The binder covers a surface made mostly of loops, with a few helical residues, on the KANL3/Tex30 alpha/beta hydrolase-like domain-containing protein from Priestia. All structures and binding effects here come from computation, with nothing measured in the lab.

Target sequence: MKQTLPHHSVPYTHIHRGSKKVCIMLSGLGYHYEKPLFYYSTMLMLEEGIDVVHVHYSYNRDFLKQSLQTVAHMMIKDIDPILTHILEAYSYEEIIFLGKSLGTVPILYNFMKQDRFAGATMLLLTPLLNFPELFTSVQESKHQGLLVIGDQDVHYDKQKFQQLHETNFQVDVIKDADHSLDVHPINAHASLTALMNVMNNMKKSLHIVKQH

Starting 94-residue minibinder: RSLEEEAMSILSKFAKQAEYMTQENYDEALVALGMLGLLDAELERHLQKLIARLREARREARERGLSEAELERRKDAIREEFVATMRAYVRRKQ

A model of the two together, with the target as the first chain:
Amino acid sequence: MKQTLPHHSVPYTHIHRGSKKVCIMLSGLGYHYEKPLFYYSTMLMLEEGIDVVHVHYSYNRDFLKQSLQTVAHMMIKDIDPILTHILEAYSYEEIIFLGKSLGTVPILYNFMKQDRFAGATMLLLTPLLNFPELFTSVQESKHQGLLVIGDQDVHYDKQKFQQLHETNFQVDVIKDADHSLDVHPINAHASLTALMNVMNNMKKSLHIVKQH
Amino acid sequence: RSLEEEAMSILSKFAKQAEYMTQENYDEALVALGMLGLLDAELERHLQKLIARLREARREARERGLSEAELERRKDAIREEFVATMRAYVRRKQ
């Protein structure tokens, strides 16, 4: 059920089952939480005993024409009050971020660099790594997690992504997959196989032992 | 790695996906090309024209009973024409 904080316009959904772990999910522009990657990621988190937050921001097409700095600051302004409320009102010991496309911007631009999230697991689906600032953020990060992209995604570059093997991310490049991680030429079976592999690798990332 | 190489990588990936282009994938291609300084009305016209031409090729193949092999040859020709057009466009914008 969607909720809205006093004096804040962006709704959120909090699937609260009393876990000490929470996954903050940040959607794409048109890739919302009912789409396969989020639908099954939500199911996986609940199966693993992890509470889920969906942040329901909504941006028009002109939003993407603004600078990266402007996009990031506006998204952080929309997300941070919800994040702060969740973390102050509930006693979570472990935080997971799951971002898809546009949703990776506030993570890579800001949240990943905050001391309070130094131990967080980062799940990055089709991140916008054509932006050099976001690529550098991943490259310099000590966070562990999962980074998934299709080799037909416009944000994929083979040489750039080979550099990410030095990080603590598991980097999955899906052959023939686009920005939705659907396989081309259009193929339902291959696309479902890709989705299953992403879910398997996401599950593995949730069980990695973190070090100080 | 030149601006032209980076732009043409994006545009070639777009061309492979164009027949089944979604709004999200279209918008992300615009973001990536805009980052390279290439986003304008001329670019968008070419992207939309490619989508329309590929969809029309499938419709015409169906109406005329063309084989899948002949349809693919026609789509390949449309994509190659697009790539050549875009390379000229990119060179003009440098």

Each variant is compared with the parent, the best design so far. Changed residues belong to the binder, and the partners they touch belong to the target.

## Variant 1

Q: Lys16 in helix 1 grazes Gln152, and Glu44 in helix 3 forms a salt bridge with Arg61. What do Lys16Glu and Glu44Asp do?

A: The predicted effect is neutral, so the parent stays. Glu16 has no lasting contact, and Asp44 keeps the bridge, suggesting either acid serves.

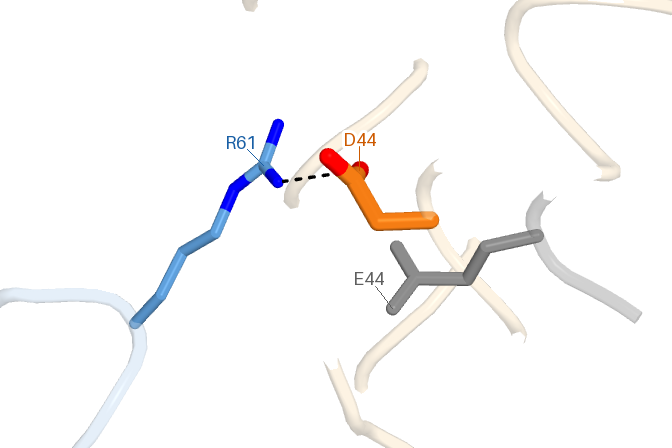
Glu44Asp near Arg61, with the old side chain gray, the new one orange and the target blue. The close-ups each come from a single predicted structure, whose polar contacts are dashed; the text goes by what most predictions agree on, which may be fewer bonds.

## Variant 2

Q: In helix 2, Glu28 hydrogen-bonds to Ser101 and His155 and touches His179, while Met35 rests on Asn130 and Phe131. How do Glu28Met and Met35Trp fare?

A: They are expected to help greatly, and both carry forward. Met28 nestles against Leu64, Leu128 and His179, its backbone bonding to His155, and Trp35 covers Phe131 and Pro132. These partly greasy surroundings may favor nonpolar side chains, though neither change is tested alone.

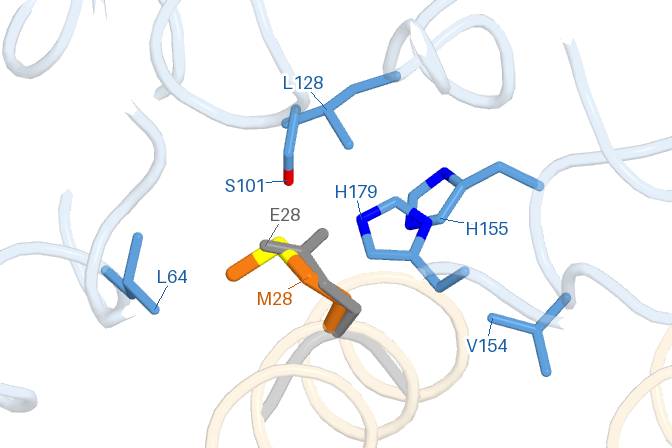
Glu28Met amid Leu64, Leu128, His155 and His179.

## Variant 3

Q: In helix 2, Gln23 brushes Arg61, and Asn25 hydrogen-bonds to Asp178 and Ser180. What about Gln23Glu with Asn25Glu?

A: This variant scores below the parent. Glu23 loses touch with the target. Glu25 keeps the Ser180 bond but brings its negative charge near Asp178, a likely repulsion.

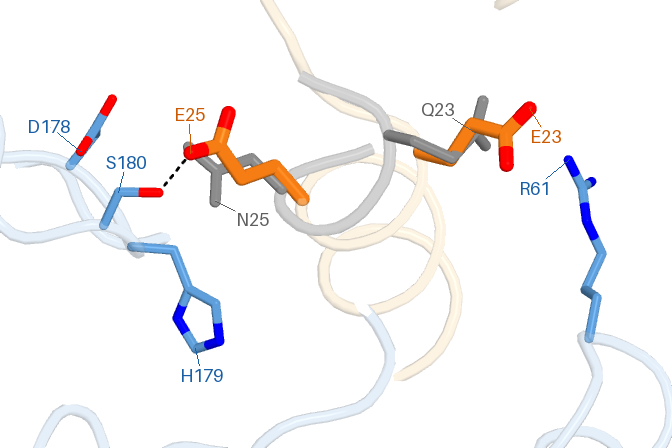
Gln23Glu and Asn25Glu with Arg61, Asp178 and Ser180.

## Variant 4

Q: Ala29 in helix 2 touches Val154, and Trp35 covers Phe131 and Pro132. What follows from Ala29Leu and Trp35Gln?

A: The predicted effect is positive, making this the new parent. Leu29 only skims Val154, and Gln35 retains just Phe131, so the contacts do not explain the gain.

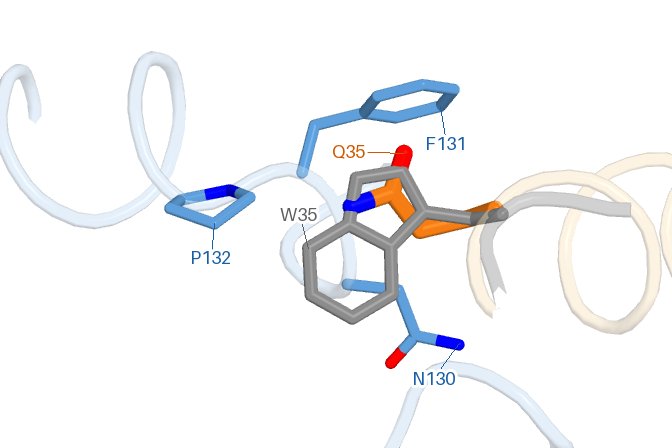
Trp35Gln beside Phe131 and Pro132.

## Variant 5

Q: Gln17 in helix 1 bonds to the Gln152 backbone and touches His184, while Met28 meets Leu64, Leu128 and His179. How do Gln17Asn and Met28Tyr compare?

A: They are expected to hurt. The shorter Asn17 loses the backbone bond. Tyr28 keeps those neighbors, adding Ser101 and a bond to the backbone of target Leu29. The lost bond or the ring's bulk could be responsible.

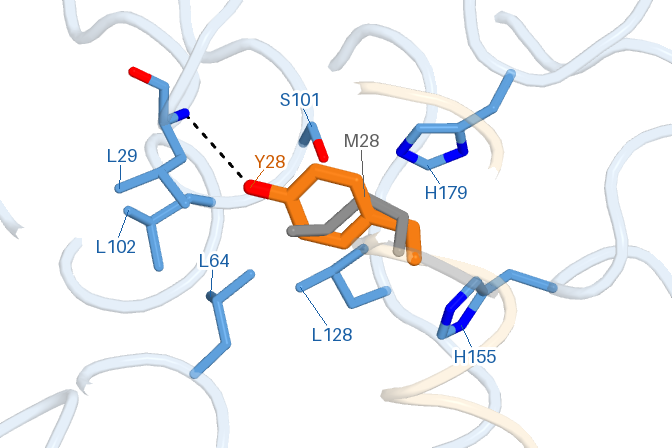
Met28Tyr among target Leu29, Leu64, Ser101 and Leu128.

## Variant 6

Q: Lys16 grazes Gln152, and loop residue Thr22 has no regular partner. What happens with Lys16Asp and Thr22Tyr?

A: The pair scores below the parent. Asp16 makes no lasting contact, while Tyr22 reaches Ser180. Binder Glu24 trades its Gly30 backbone bond for one to Ser101, but no clear cause emerges.

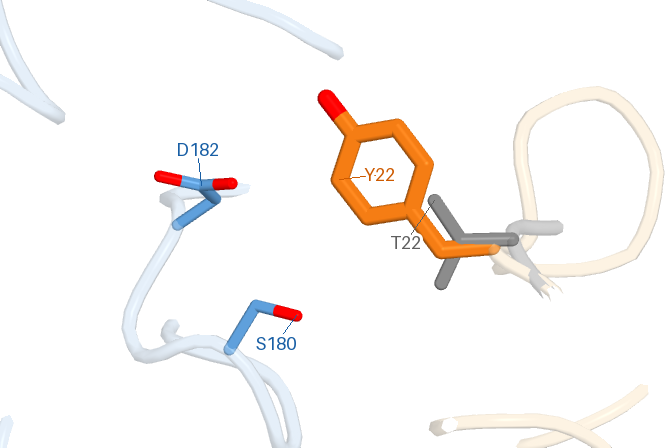
Thr22Tyr near Ser180 and Asp182.

## Variant 7

Q: Loop residue Tyr20 leans on Ile186, and Gln35 on Phe131. What do Tyr20Pro and Gln35Met bring?

A: The predicted effect is strongly negative. Met35 adds Asn130, but Pro20 gives up Ile186. Losing that hydrophobic contact and constraining the loop with proline are plausible causes.

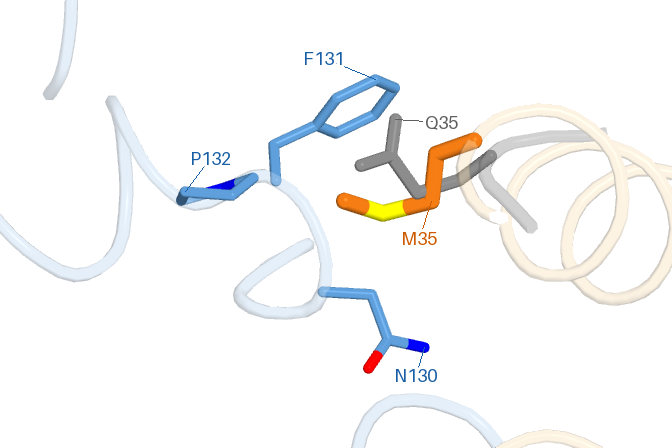
Gln35Met beside Asn130 and Phe131.

## Variant 8

Q: Asn25 bonds to Asp178 and Ser180 and touches His179, while Asp27 in helix 2 pairs with Arg61. How do Asn25Tyr and Asp27Glu fare?

A: They score far below the parent. Glu27 keeps the salt bridge. Tyr25 reaches Val154 and the Gln152 backbone but forfeits both original hydrogen bonds, probably the greater cost.

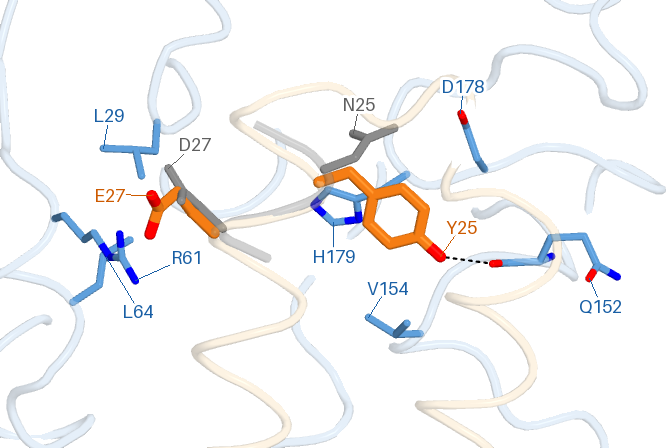
Asn25Tyr and Asp27Glu with Arg61, Gln152, Val154 and Asp178.

## Variant 9

Q: Glu24 in helix 2 bonds to the Gly30 backbone and touches Tyr31, while Met28 meets Leu64, Leu128 and His179. What about Glu24Met with Met28Tyr?

A: This is expected to hurt badly. Met24 keeps only Tyr31, while Tyr28 bonds to Ser101 and the backbone of target Leu29 but loses the His155 bond. Both Tyr28 variants fall behind, hinting at a poor fit, though neither isolates it.

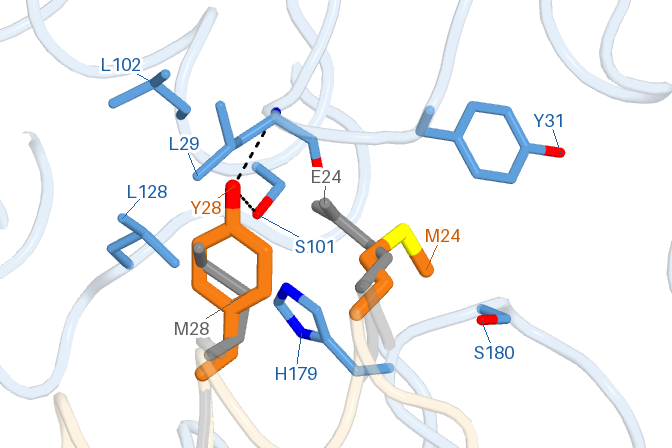
Glu24Met and Met28Tyr with Tyr31, Ser101 and Leu128.

## Variant 10

Q: Asn25 bonds to Asp178 and Ser180, and Ala32 in helix 2 sits against Val154. What do Asn25Ser and Ala32Ser do?

A: The predicted effect is sharply negative. Ser25 seems too short to keep its bonds, and Ser32 swaps a nonpolar contact for a hydrogen bond to His155.

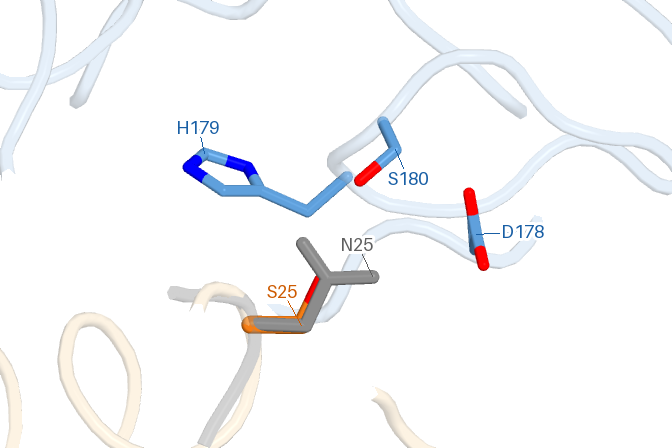
Asn25Ser near Asp178, His179 and Ser180.

## Variant 11

Q: In helix 1, Ile10 touches Val154, while Lys13 lies along Gln152 and Val154 and bonds to the backbones of Asp153 and Tyr156. What follows from Ile10Arg and Lys13Asp?

A: The variant scores far below the parent. Arg10 bonds to Asn130 and the Val154 backbone, but Asp13 merely grazes Gln152. Aspartate cannot donate hydrogen bonds as lysine does, and probably suits this acidic loop poorly.

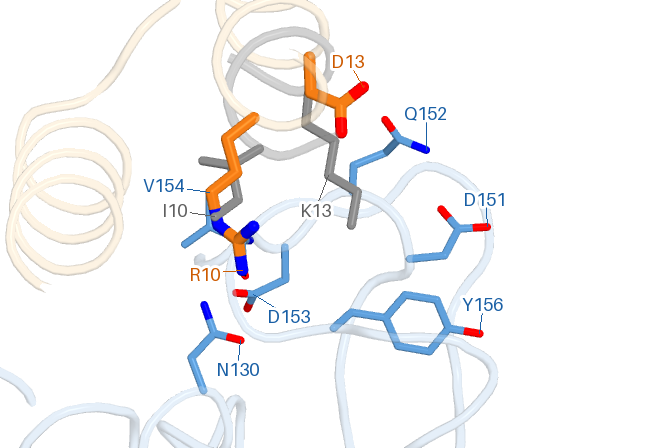
Ile10Arg and Lys13Asp with Asn130, Gln152, Asp153, Val154 and Tyr156.

## Variant 12

Q: Gln17 bonds to the Gln152 backbone and touches His184, while Ala88 in helix 4 has no target partner. How do Gln17Phe and Ala88Glu compare?

A: They are expected to hurt. Glu88 stays clear of the target. Phe17 touches both neighbors but, like Asn17, lacks the backbone bond, suggesting that bond matters.

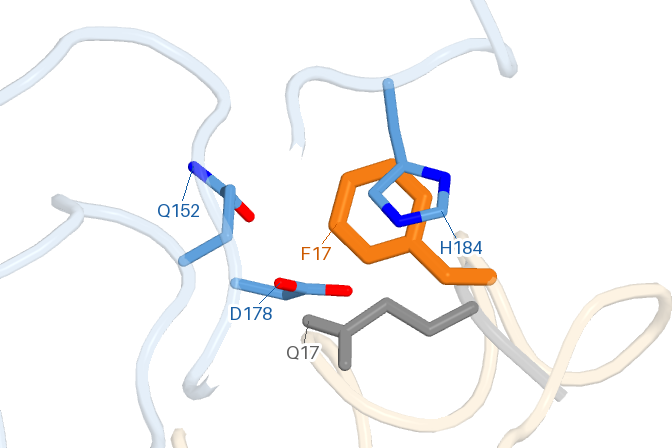
Gln17Phe beside Gln152 and His184.

## Variant 13

Q: Glu6 in helix 1 skims Lys160, and Gln35 rests on Phe131. What happens with Glu6Ala and Gln35Glu?

A: The variant scores level with the parent, which stays. Ala6 sheds a marginal contact and Glu35 still meets Phe131, so these edge positions appear tolerant.

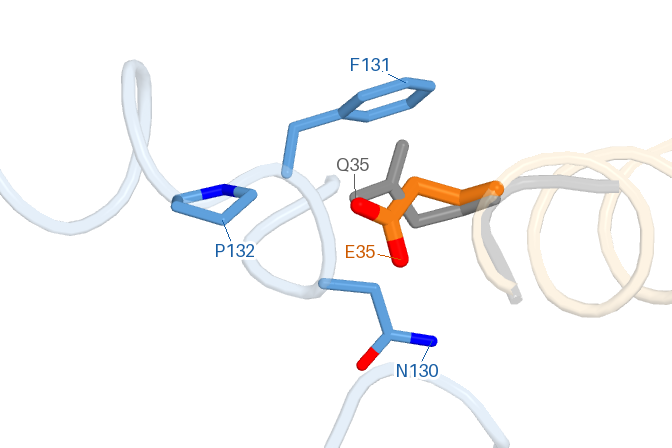
Gln35Glu next to Phe131.

## Variant 14

Q: Neither Ser9 nor Leu11 in helix 1 has a regular target partner. What do Ser9Asp and Leu11Phe bring?

A: They are expected to help and join the parent. Asp9 just brushes Tyr156, and Phe11 stays off the target. Binder Leu29 settles against Val154 while Met28 leaves Leu64, so the benefit may be indirect.

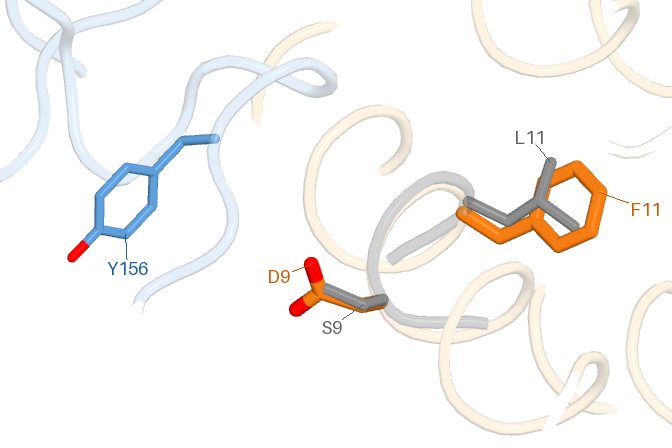
Ser9Asp and Leu11Phe, with Tyr156.

## Variant 15

Q: Tyr20 leans on Ile186, while Asp27 pairs with Arg61 and touches target Leu29. How do Tyr20Arg and Asp27Val fare?

A: The predicted effect is negative. Arg20 still reaches Ile186, but uncharged Val27 keeps only target Leu29. The missing salt bridge is a likely cause, along with binder Asn25 losing its Asp178 bond.

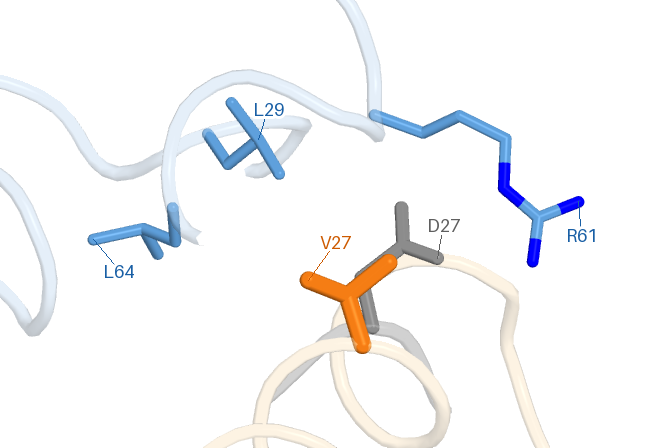
Asp27Val near target Leu29 and Arg61.

## Variant 16

Q: Asn25 bonds to Asp178 and Ser180, and binder Leu29 touches Val154. What about Asn25Gln with Leu29Tyr?

A: The pair scores far below the parent. Tyr29 keeps Val154, but Gln25 makes neither bond, and binder Met28 loses Leu128. Even with the same amide group, a longer side chain at 25 seems to miss the geometry.

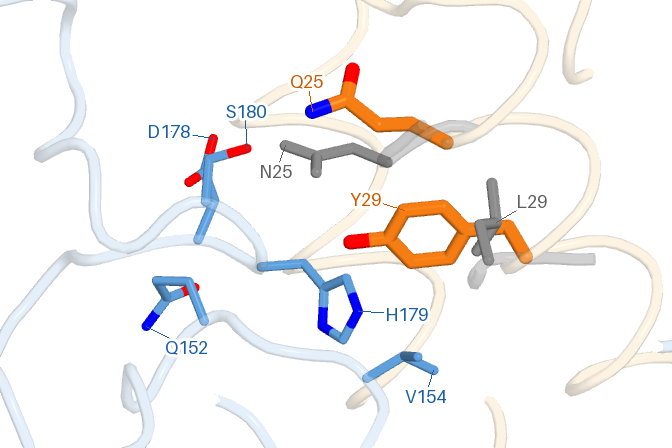
Asn25Gln and Leu29Tyr with Val154, Asp178 and Ser180.

## Variant 17

Q: Arg1 at the chain's start forms a salt bridge with Asp157, and Glu24 rests on Gly30. What do Arg1Glu and Glu24Tyr do?

A: They are expected to hurt. Glu1 loses the bridge, while Tyr24 spreads over target Leu29, Gly30 and Tyr31 and bonds to Lys100, Ser101 and His179. The charge reversal or crowding by the ring may outweigh these additions.

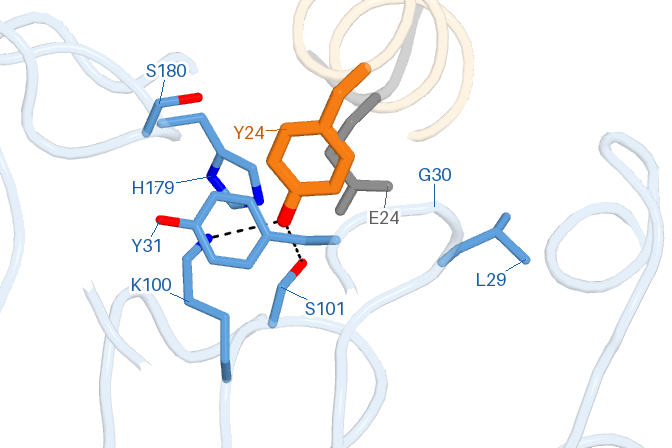
Glu24Tyr amid Gly30, Tyr31, Lys100, Ser101 and His179.

## What the target wants

Variant 14 is the best overall and scores far above the start, with a confidently predicted interface. It carries Ser9Asp, Leu11Phe, Glu28Met, Ala29Leu and Met35Gln.

Final sequence: RSLEEEAMDIFSKFAKQAEYMTQENYDMLLVALGQLGLLDAELERHLQKLIARLREARREARERGLSEAELERRKDAIREEFVATMRAYVRRKQ

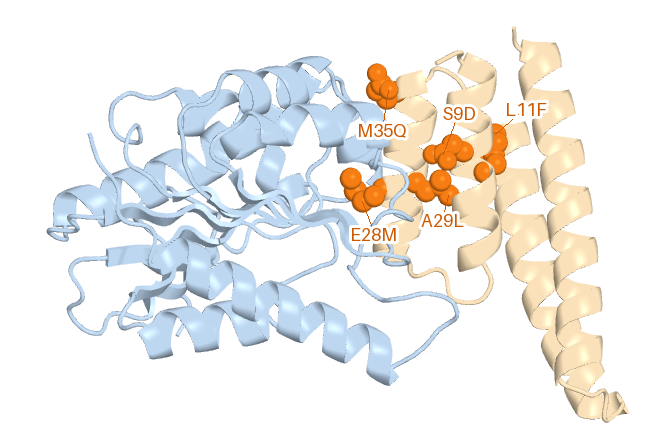
The final complex, with the target pale blue, the binder pale orange and changed side chains as orange spheres.

Because changes come in pairs, single-position lessons are inferences. The predictions favor a flexible, nonpolar methionine at binder position 28, against target Leu128 and His179. Hydrophobic side chains at binder positions 10 and 29 cover Val154, as Val31 covers Leu64 and Phe131, and Tyr20 covers Ile186.

Among polar binder residues, they favor Asn25 for Asp178 and Ser180, and Lys13 and Gln17 for the target backbone from Gln152 to Tyr156. Acids at binder positions 27 and 44 complement Arg61, and Arg1 complements Asp157. Glutamate remains preferred at 24, while 35 accepts glutamine or glutamate.

The predictions argue against replacing Asn25, putting acids at 1 or 13, placing proline at 20, or fitting tyrosine at 24 or 28. Extra contacts alone are no reliable sign of better predicted binding.